Client: The site that interests me features a tyrosine on a helix of a bacterial pyridoxamine 5'-phosphate oxidase N-terminal domain-containing protein.

The target is: MSDLKHRIYAMGKELQLMNVATVSPDNKPRVRYVAGKMDQELNLRFSTHLSSPKIGHLKANPVVSVTLGASHPGSPQWLQVEGRAEIMTSKEEREAFWFDALGAYFKGPDDPVYCIVLIRPTRIELGSIENPQPEVWQ

My starting nanobody is: EVQLVESGGGLVQPGRSLTLSCAASGFTISNNVVGWYRQAPGKQRELVAAINGGTLRYADSVKGRFTISRDNAKNSIYLQMNSLRPEDTALYYCAADPYRLMLFSYWGQGTQVTVSS

A model of the two together, with the target as the first chain:
Amino acid sequence: MSDLKHRIYAMGKELQLMNVATVSPDNKPRVRYVAGKMDQELNLRFSTHLSSPKIGHLKANPVVSVTLGASHPGSPQWLQVEGRAEIMTSKEEREAFWFDALGAYFKGPDDPVYCIVLIRPTRIELGSIENPQPEVWQ
Amino acid sequence: EVQLVESGGGLVQPGRSLTLSCAASGFTISNNVVGWYRQAPGKQRELVAAINGGTLRYADSVKGRFTISRDNAKNSIYLQMNSLRPEDTALYYCAADPYRLMLFSYWGQGTQVTVSS
Repeated sequence: MSDLKHRIYAMGKELQLMNVATVSPDNKPRVRYVAGKMDQELNLRFSTHLSSPKIGHLKANPVVSVTLGASHPGSPQWLQVEGRAEIMTSKEEREAFWFDALGAYFKGPDDPVYCIVLIRPTRIELGSIENPQPEVWQ
Repeated sequence: EVQLVESGGGLVQPGRSLTLSCAASGFTISNNVVGWYRQAPGKQRELVAAINGGTLRYADSVKGRFTISRDNAKNSIYLQMNSLRPEDTALYYCAADPYRLMLFSYWGQGTQVTVSS
């Protein structure tokens, strides 16, 4: 894993708030907070209900923009991600992502309305208060 | 400031009952996702019961014995625990996800329930 890839992963590896922007069918930006995390290949995952409006957006247009890695206005670094989303419903993906808070929302990992959104990055910018230009992973 | 304060824990004999209470401040519990979690020594924290809108959810191990409820006027949630067993011994936490992010971000300090002879 490259040095930049390691530093990006370190920022995104723990479950945290992300802002995920989607394009609605009428070409409007829609953004919401979700809870998700990054894996070692820098893919992002979060869970949602299959009937959620964002699922409809992603089926029509899988292009997303995501921010994460900053928790307050003084945070020294942040991530901006461009990527493409895939809706995952396999037993393997649902079980692997499952954590205790989800039990308040779903009957279990086999709940038919429980899904994972996998975001595969095409570009990641690592911003920092120390540098005027972001570092880019592609 | 969001606070969740549990009370009602204690030492009880098997087969007895306890009622846990959780007073919420800094947010309104109505129409929020709230619940009870527990952690036994050496074990992972687990969901016991939750209220999500009109839906009540329970862990299989407590179904039929425990009842979660809320009182919107008192901004409080409760866990009625009947037919207590030694395996129910744990630190019980009240938790809330008021932003509906599927991540419980607010937790109480916990109240101990010990079930033994």

How are its variants judged?

Consultant: Every structure here comes from a model, and every effect on binding is computed from those structures, not measured. Your tyrosine is target Y105. Numbering runs sequentially along each chain, without an antibody scheme.

Client: What does R57E do in the binder's CDR2? The starting design has no reliable placement, so the arginine's contacts are unknown.

Consultant: It is expected to reduce affinity, leaving the start as the incumbent. The variant cannot be placed reliably either, so no contact explains the result.

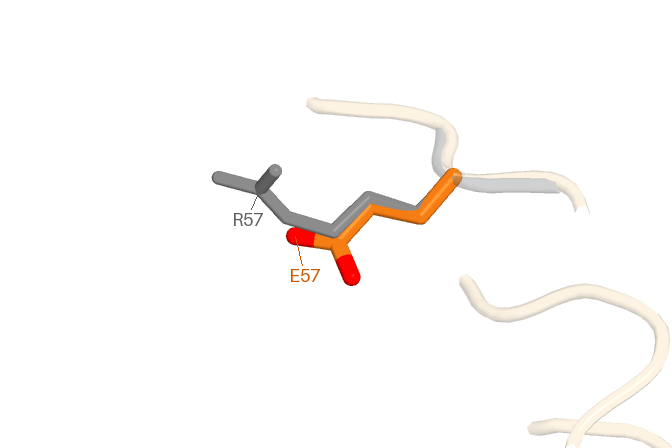
R57E, with the old binder laid onto the new pose, shows the old side chain in gray and the new in orange; target residues, blue in other close-ups, are too distant to be drawn. In every panel, a dashed line is a polar contact in that particular model; the discussion ignores those that don't recur across predictions.

Client: And L101V in CDR3, where the leucine's partners are equally unknown?

Consultant: This replacement is expected to enhance affinity and is carried forward. The binder now takes a defined position, with V101 against L17, Y33 and V34 on the target's strands. The shorter hydrophobic side chain probably fits that patch more comfortably.

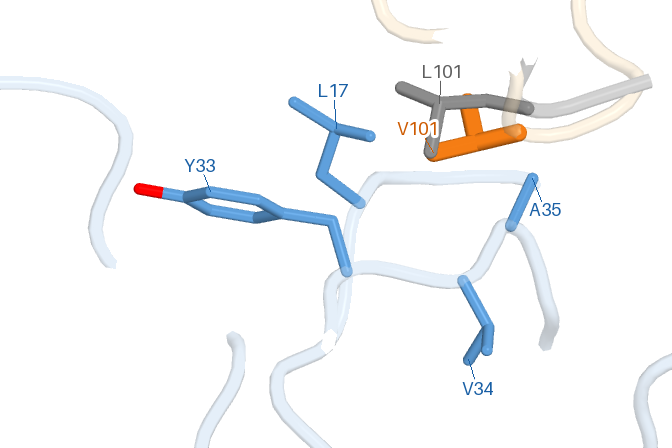
L101V is shown with target L17, Y33, V34 and A35.

Client: Binder N52, in CDR2, grazes target A104 and Y105. What about N52L?

Consultant: Predicted affinity falls sharply, and the incumbent stays. The variant has no dependable pose. Leucine is similar in size but lacks the amide's hydrogen-bonding groups, so polarity may matter here.

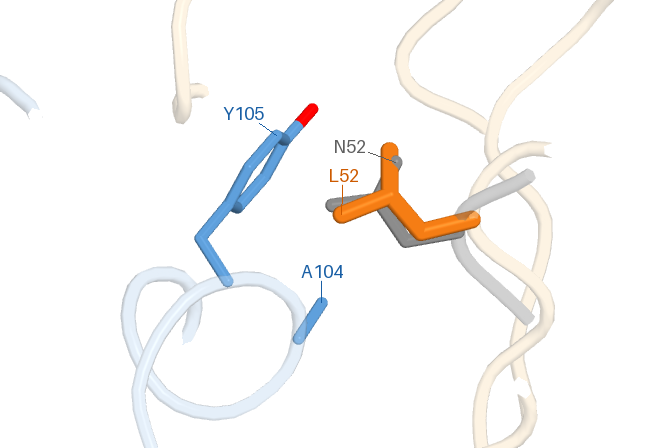
N52L appears beside target A104 and Y105.

Client: Nearby in CDR2, A50 rests on target A104. How does A50I fare?

Consultant: It is expected to reduce affinity greatly and is dropped. The binder's placement becomes uncertain, perhaps because a branched isoleucine crowds the target helix where a methyl group fits.

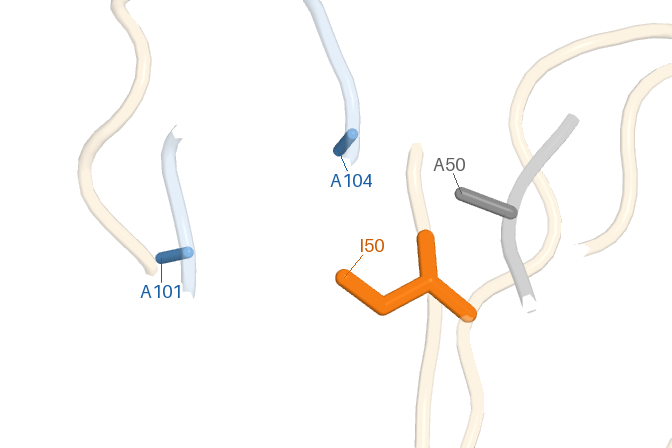
A50I is drawn with target A101 and A104.

Client: What about R100Y in CDR3? The arginine only brushes target Y105.

Consultant: Expected affinity is essentially unchanged, so R100 remains. The new tyrosine lies against target Y105, and binder F104 also gains contact with that ring. The added packing brings no evident benefit, and the contacts do not say why.

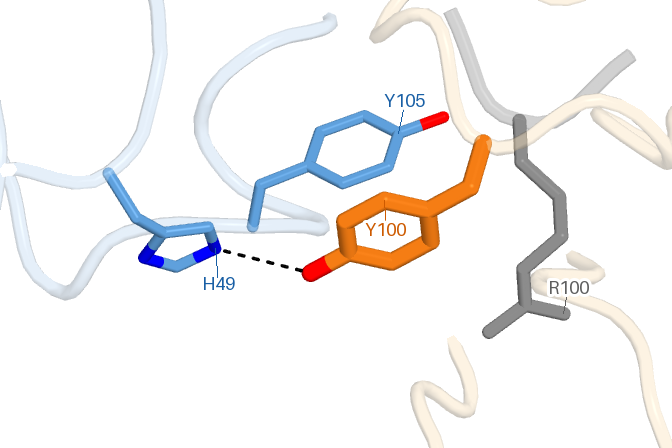
R100Y is shown with target H49 and Y105.

Client: D97 in CDR3 hydrogen-bonds to target Y105. What happens with D97E?

Consultant: A reduction in affinity is expected, and the aspartate is kept. No reliable pose emerges. Glutamate preserves the charge but adds a methylene, which suggests that the hydrogen bond depends on the carboxylate's exact reach.

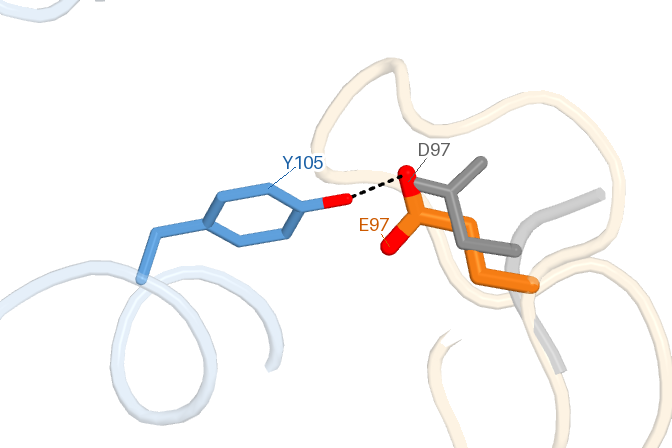
D97E appears with target Y105.

Client: Suppose CDR3 takes M102I and L103V together. M102 contacts target T48, L102, Y105 and F106, while L103 lies against target L15 and A35.

Consultant: The pair is expected to reduce affinity substantially, so neither is retained. The pose is unresolved. Both new side chains branch next to the backbone, which might hinder the loop's fit, but neither can be blamed individually.

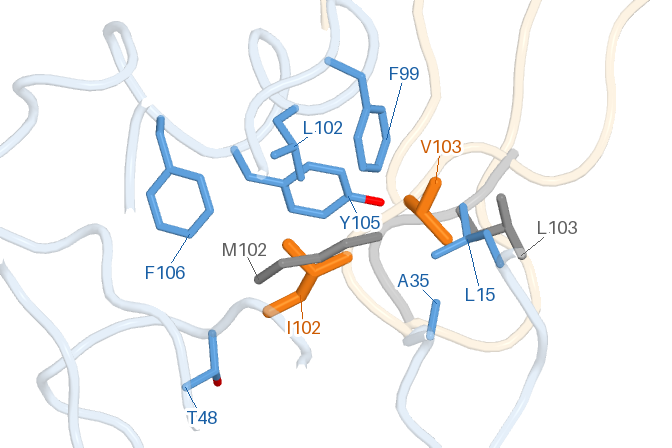
M102I and L103V are drawn among target L15, A35, T48, F99, L102, Y105 and F106.

Client: And M102G, which removes the side chain behind those same methionine contacts?

Consultant: That is expected to enhance affinity, making this variant the incumbent. G102 only skims target F99, A101 and Y105. Binder Y99 takes over contact with target L17 and Y33 from binder V101, and framework L47 meets target A104. Removing bulk seemingly lets the surrounding interface settle differently.

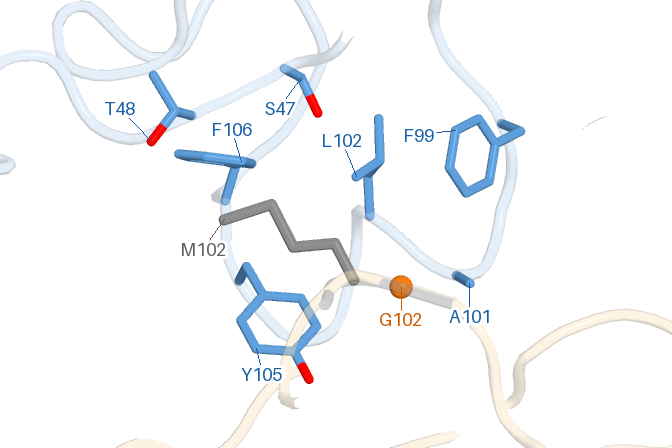
M102G is shown with target S47, T48, F99, A101, L102, Y105 and F106.

Client: Binder R57 now lies along target G103, A104, F106 and K107, hydrogen-bonding to the F106 backbone. What does R57K do?

Consultant: Modelled affinity declines, and the incumbent holds. Lysine keeps only the G103 contact, while binder L47, N52 and L103 lose their packing with target A104, Y105 and A35, respectively. Positive charge alone apparently cannot substitute for arginine's broad guanidinium group.

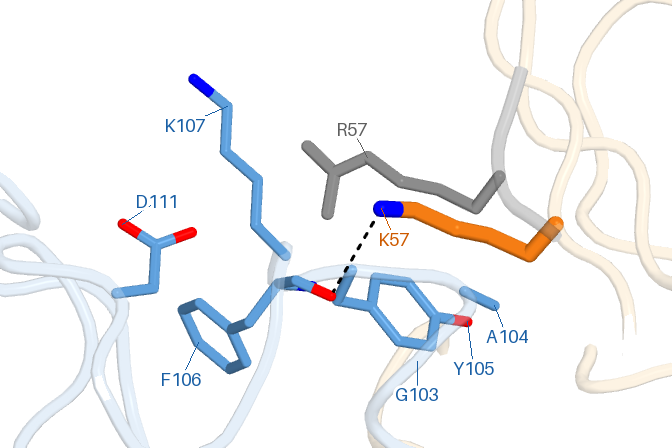
R57K appears with target G103, A104, Y105, F106, K107 and D111.

Client: What if that arginine and the lightly touching glycine change together, as R57F and G102A?

Consultant: Together they are expected to enhance affinity greatly, and both are carried forward. F57 rests on target G103, and A102 nestles among target F99, A101, L102 and Y105. Binder L47 shifts from target G103 and A104 to A101, and binder A50 leaves target A104. Plausibly the methyl fills a small hydrophobic hollow while the flat ring covers the exposed glycine, but their contributions cannot be separated.

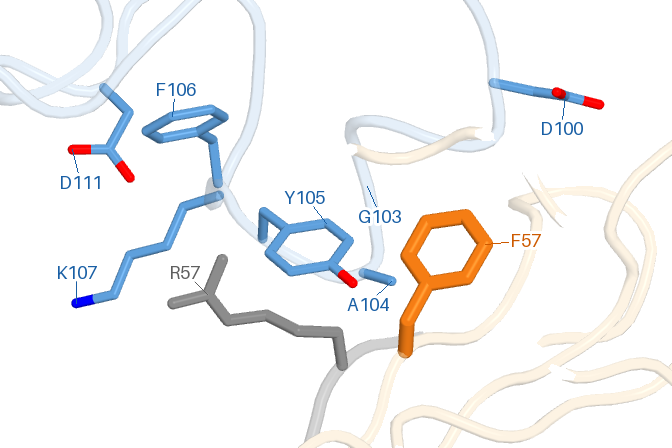
R57F is shown with target D100, G103, A104, Y105, F106, K107 and D111.

Client: In this incumbent, binder N52 hydrogen-bonds to the backbone of target A104. How about N52R?

Consultant: Affinity is expected to stay about level, so N52 remains. Arginine makes a hydrogen bond to the same backbone and also leans on target Y105. Preserving that bond may matter more than side-chain size.

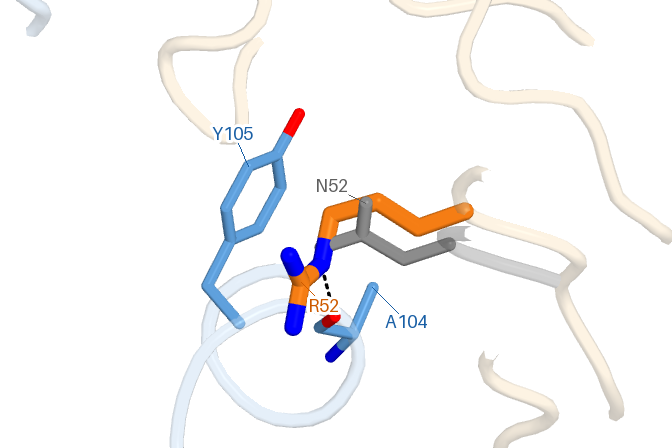
N52R is drawn beside target A104 and Y105.

Client: Consider D97L with A102W. Binder D97 hydrogen-bonds to target Y105, and A102 sits among target F99, A101, L102 and Y105.

Consultant: A large loss of affinity is predicted, and both are set aside. The variant cannot be placed with confidence. Leucine cannot form the hydrogen bond, and tryptophan may overfill the hollow; either could be responsible.

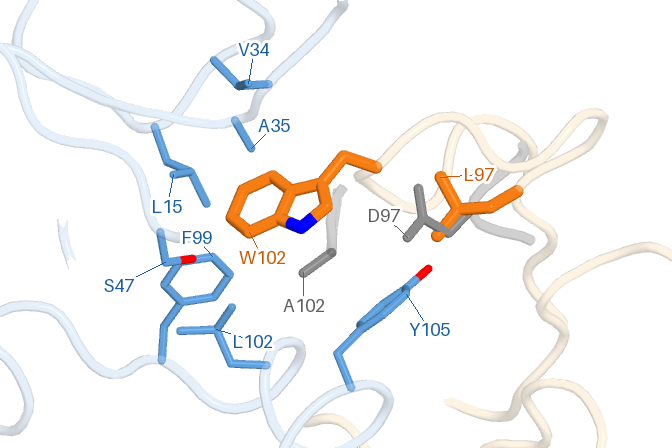
D97L and A102W, laid onto the earlier design's pose, are shown with target L15, V34, A35, S47, F99, L102 and Y105.

Client: What about A102W alone, starting from those same alanine contacts?

Consultant: It too is expected to reduce affinity severely, so alanine stays. Again there is no trustworthy pose, probably because the indole is too large. Tryptophan is therefore enough for a large loss, which leaves the effect of D97L unknown.

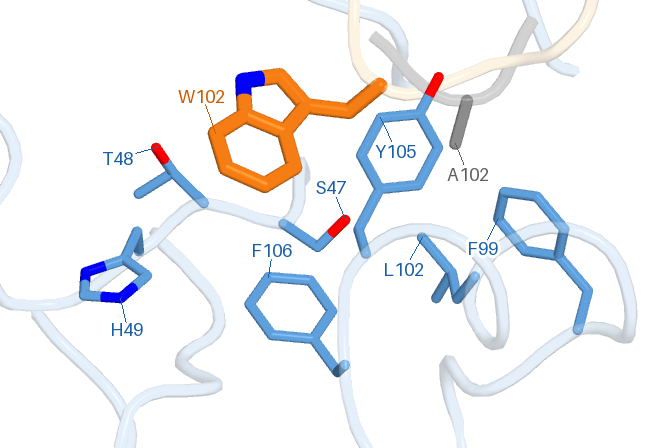
A102W appears among target S47, T48, H49, F99, L102, Y105 and F106.

Client: And A102V, in the same four-residue hollow?

Consultant: Even this is expected to reduce affinity greatly, and the incumbent stands. Valine still touches target F99, L102 and Y105, but not A101. Binder L47 loses its packing and backbone hydrogen bond with target D100, and binder R100 parts from target Y105. The extra methyl groups likely wedge the surfaces apart, whereas the earlier methionine could bend aside.

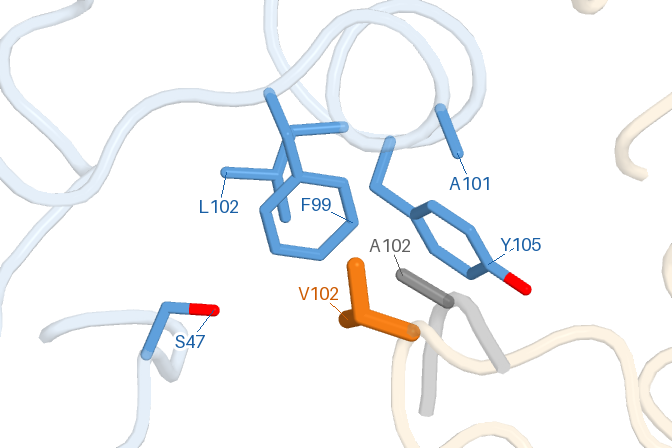
A102V is shown with target S47, F99, A101, L102 and Y105.

Client: How does N52L fare in this incumbent, where the asparagine bonds to the backbone of target A104?

Consultant: Once more, expected affinity drops steeply, and N52 is kept. The binder has no settled position. Since arginine is tolerated and leucine is not, a hydrogen-bond donor seems to be the requirement.

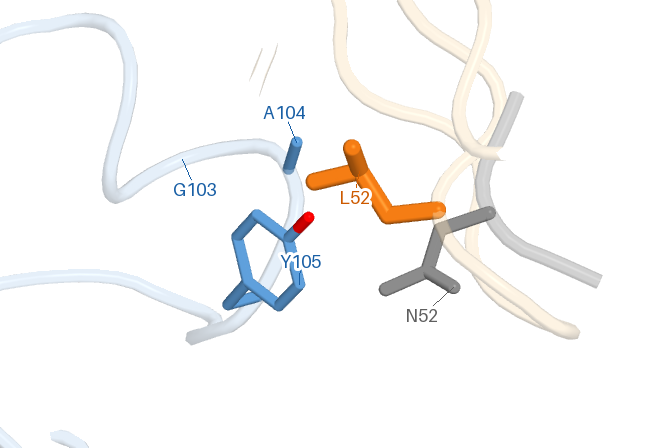
N52L, laid onto the earlier design's pose, is drawn with target G103, A104 and Y105.

Client: Which design is best overall?

Consultant: The incumbent, carrying R57F, L101V and M102A relative to the start. It has a confidently modelled interface and far higher predicted affinity.

Its sequence is: EVQLVESGGGLVQPGRSLTLSCAASGFTISNNVVGWYRQAPGKQRELVAAINGGTLFYADSVKGRFTISRDNAKNSIYLQMNSLRPEDTALYYCAADPYRVALFSYWGQGTQVTVSS

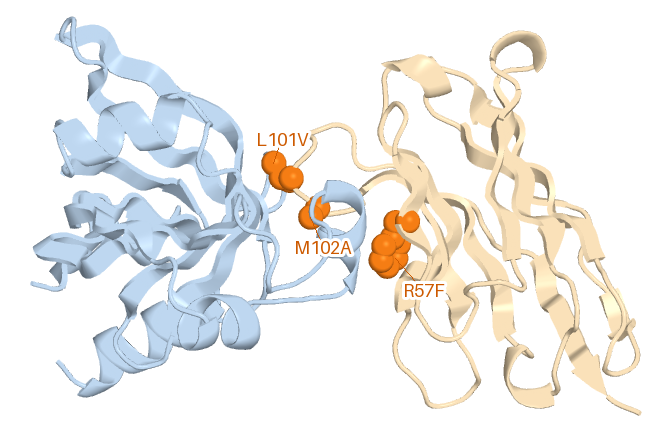
The final complex shows the target in pale blue and the binder in pale orange, with the side chains from R57F, L101V and M102A as orange spheres.

Client: So what does this target want from a binder?

Consultant: At the target's helix, the predictions favor a very small residue at binder position 102, with alanine there and phenylalanine at 57 the best pairing tried. They also favor a short carboxylate at binder 97 bonding to target Y105, and a donor at binder 52 for the backbone of target A104. Binder V33 and R100 flank target Y105, while framework L47 holds target D100 through a backbone hydrogen bond.

On the target's strands, they favor hydrophobic CDR3 side chains: Y99 over target L17 and Y33, compact V101 over target Y33 to A35, and L103 over target L15 to L17 and A35.

In the binder, they disfavor branched or aromatic bulk at 102, isoleucine at 50, leucine at 52, glutamate at 97, and lysine or glutamate at 57. Extra packing against target Y105 from binder 52 or 100 brings no predicted gain.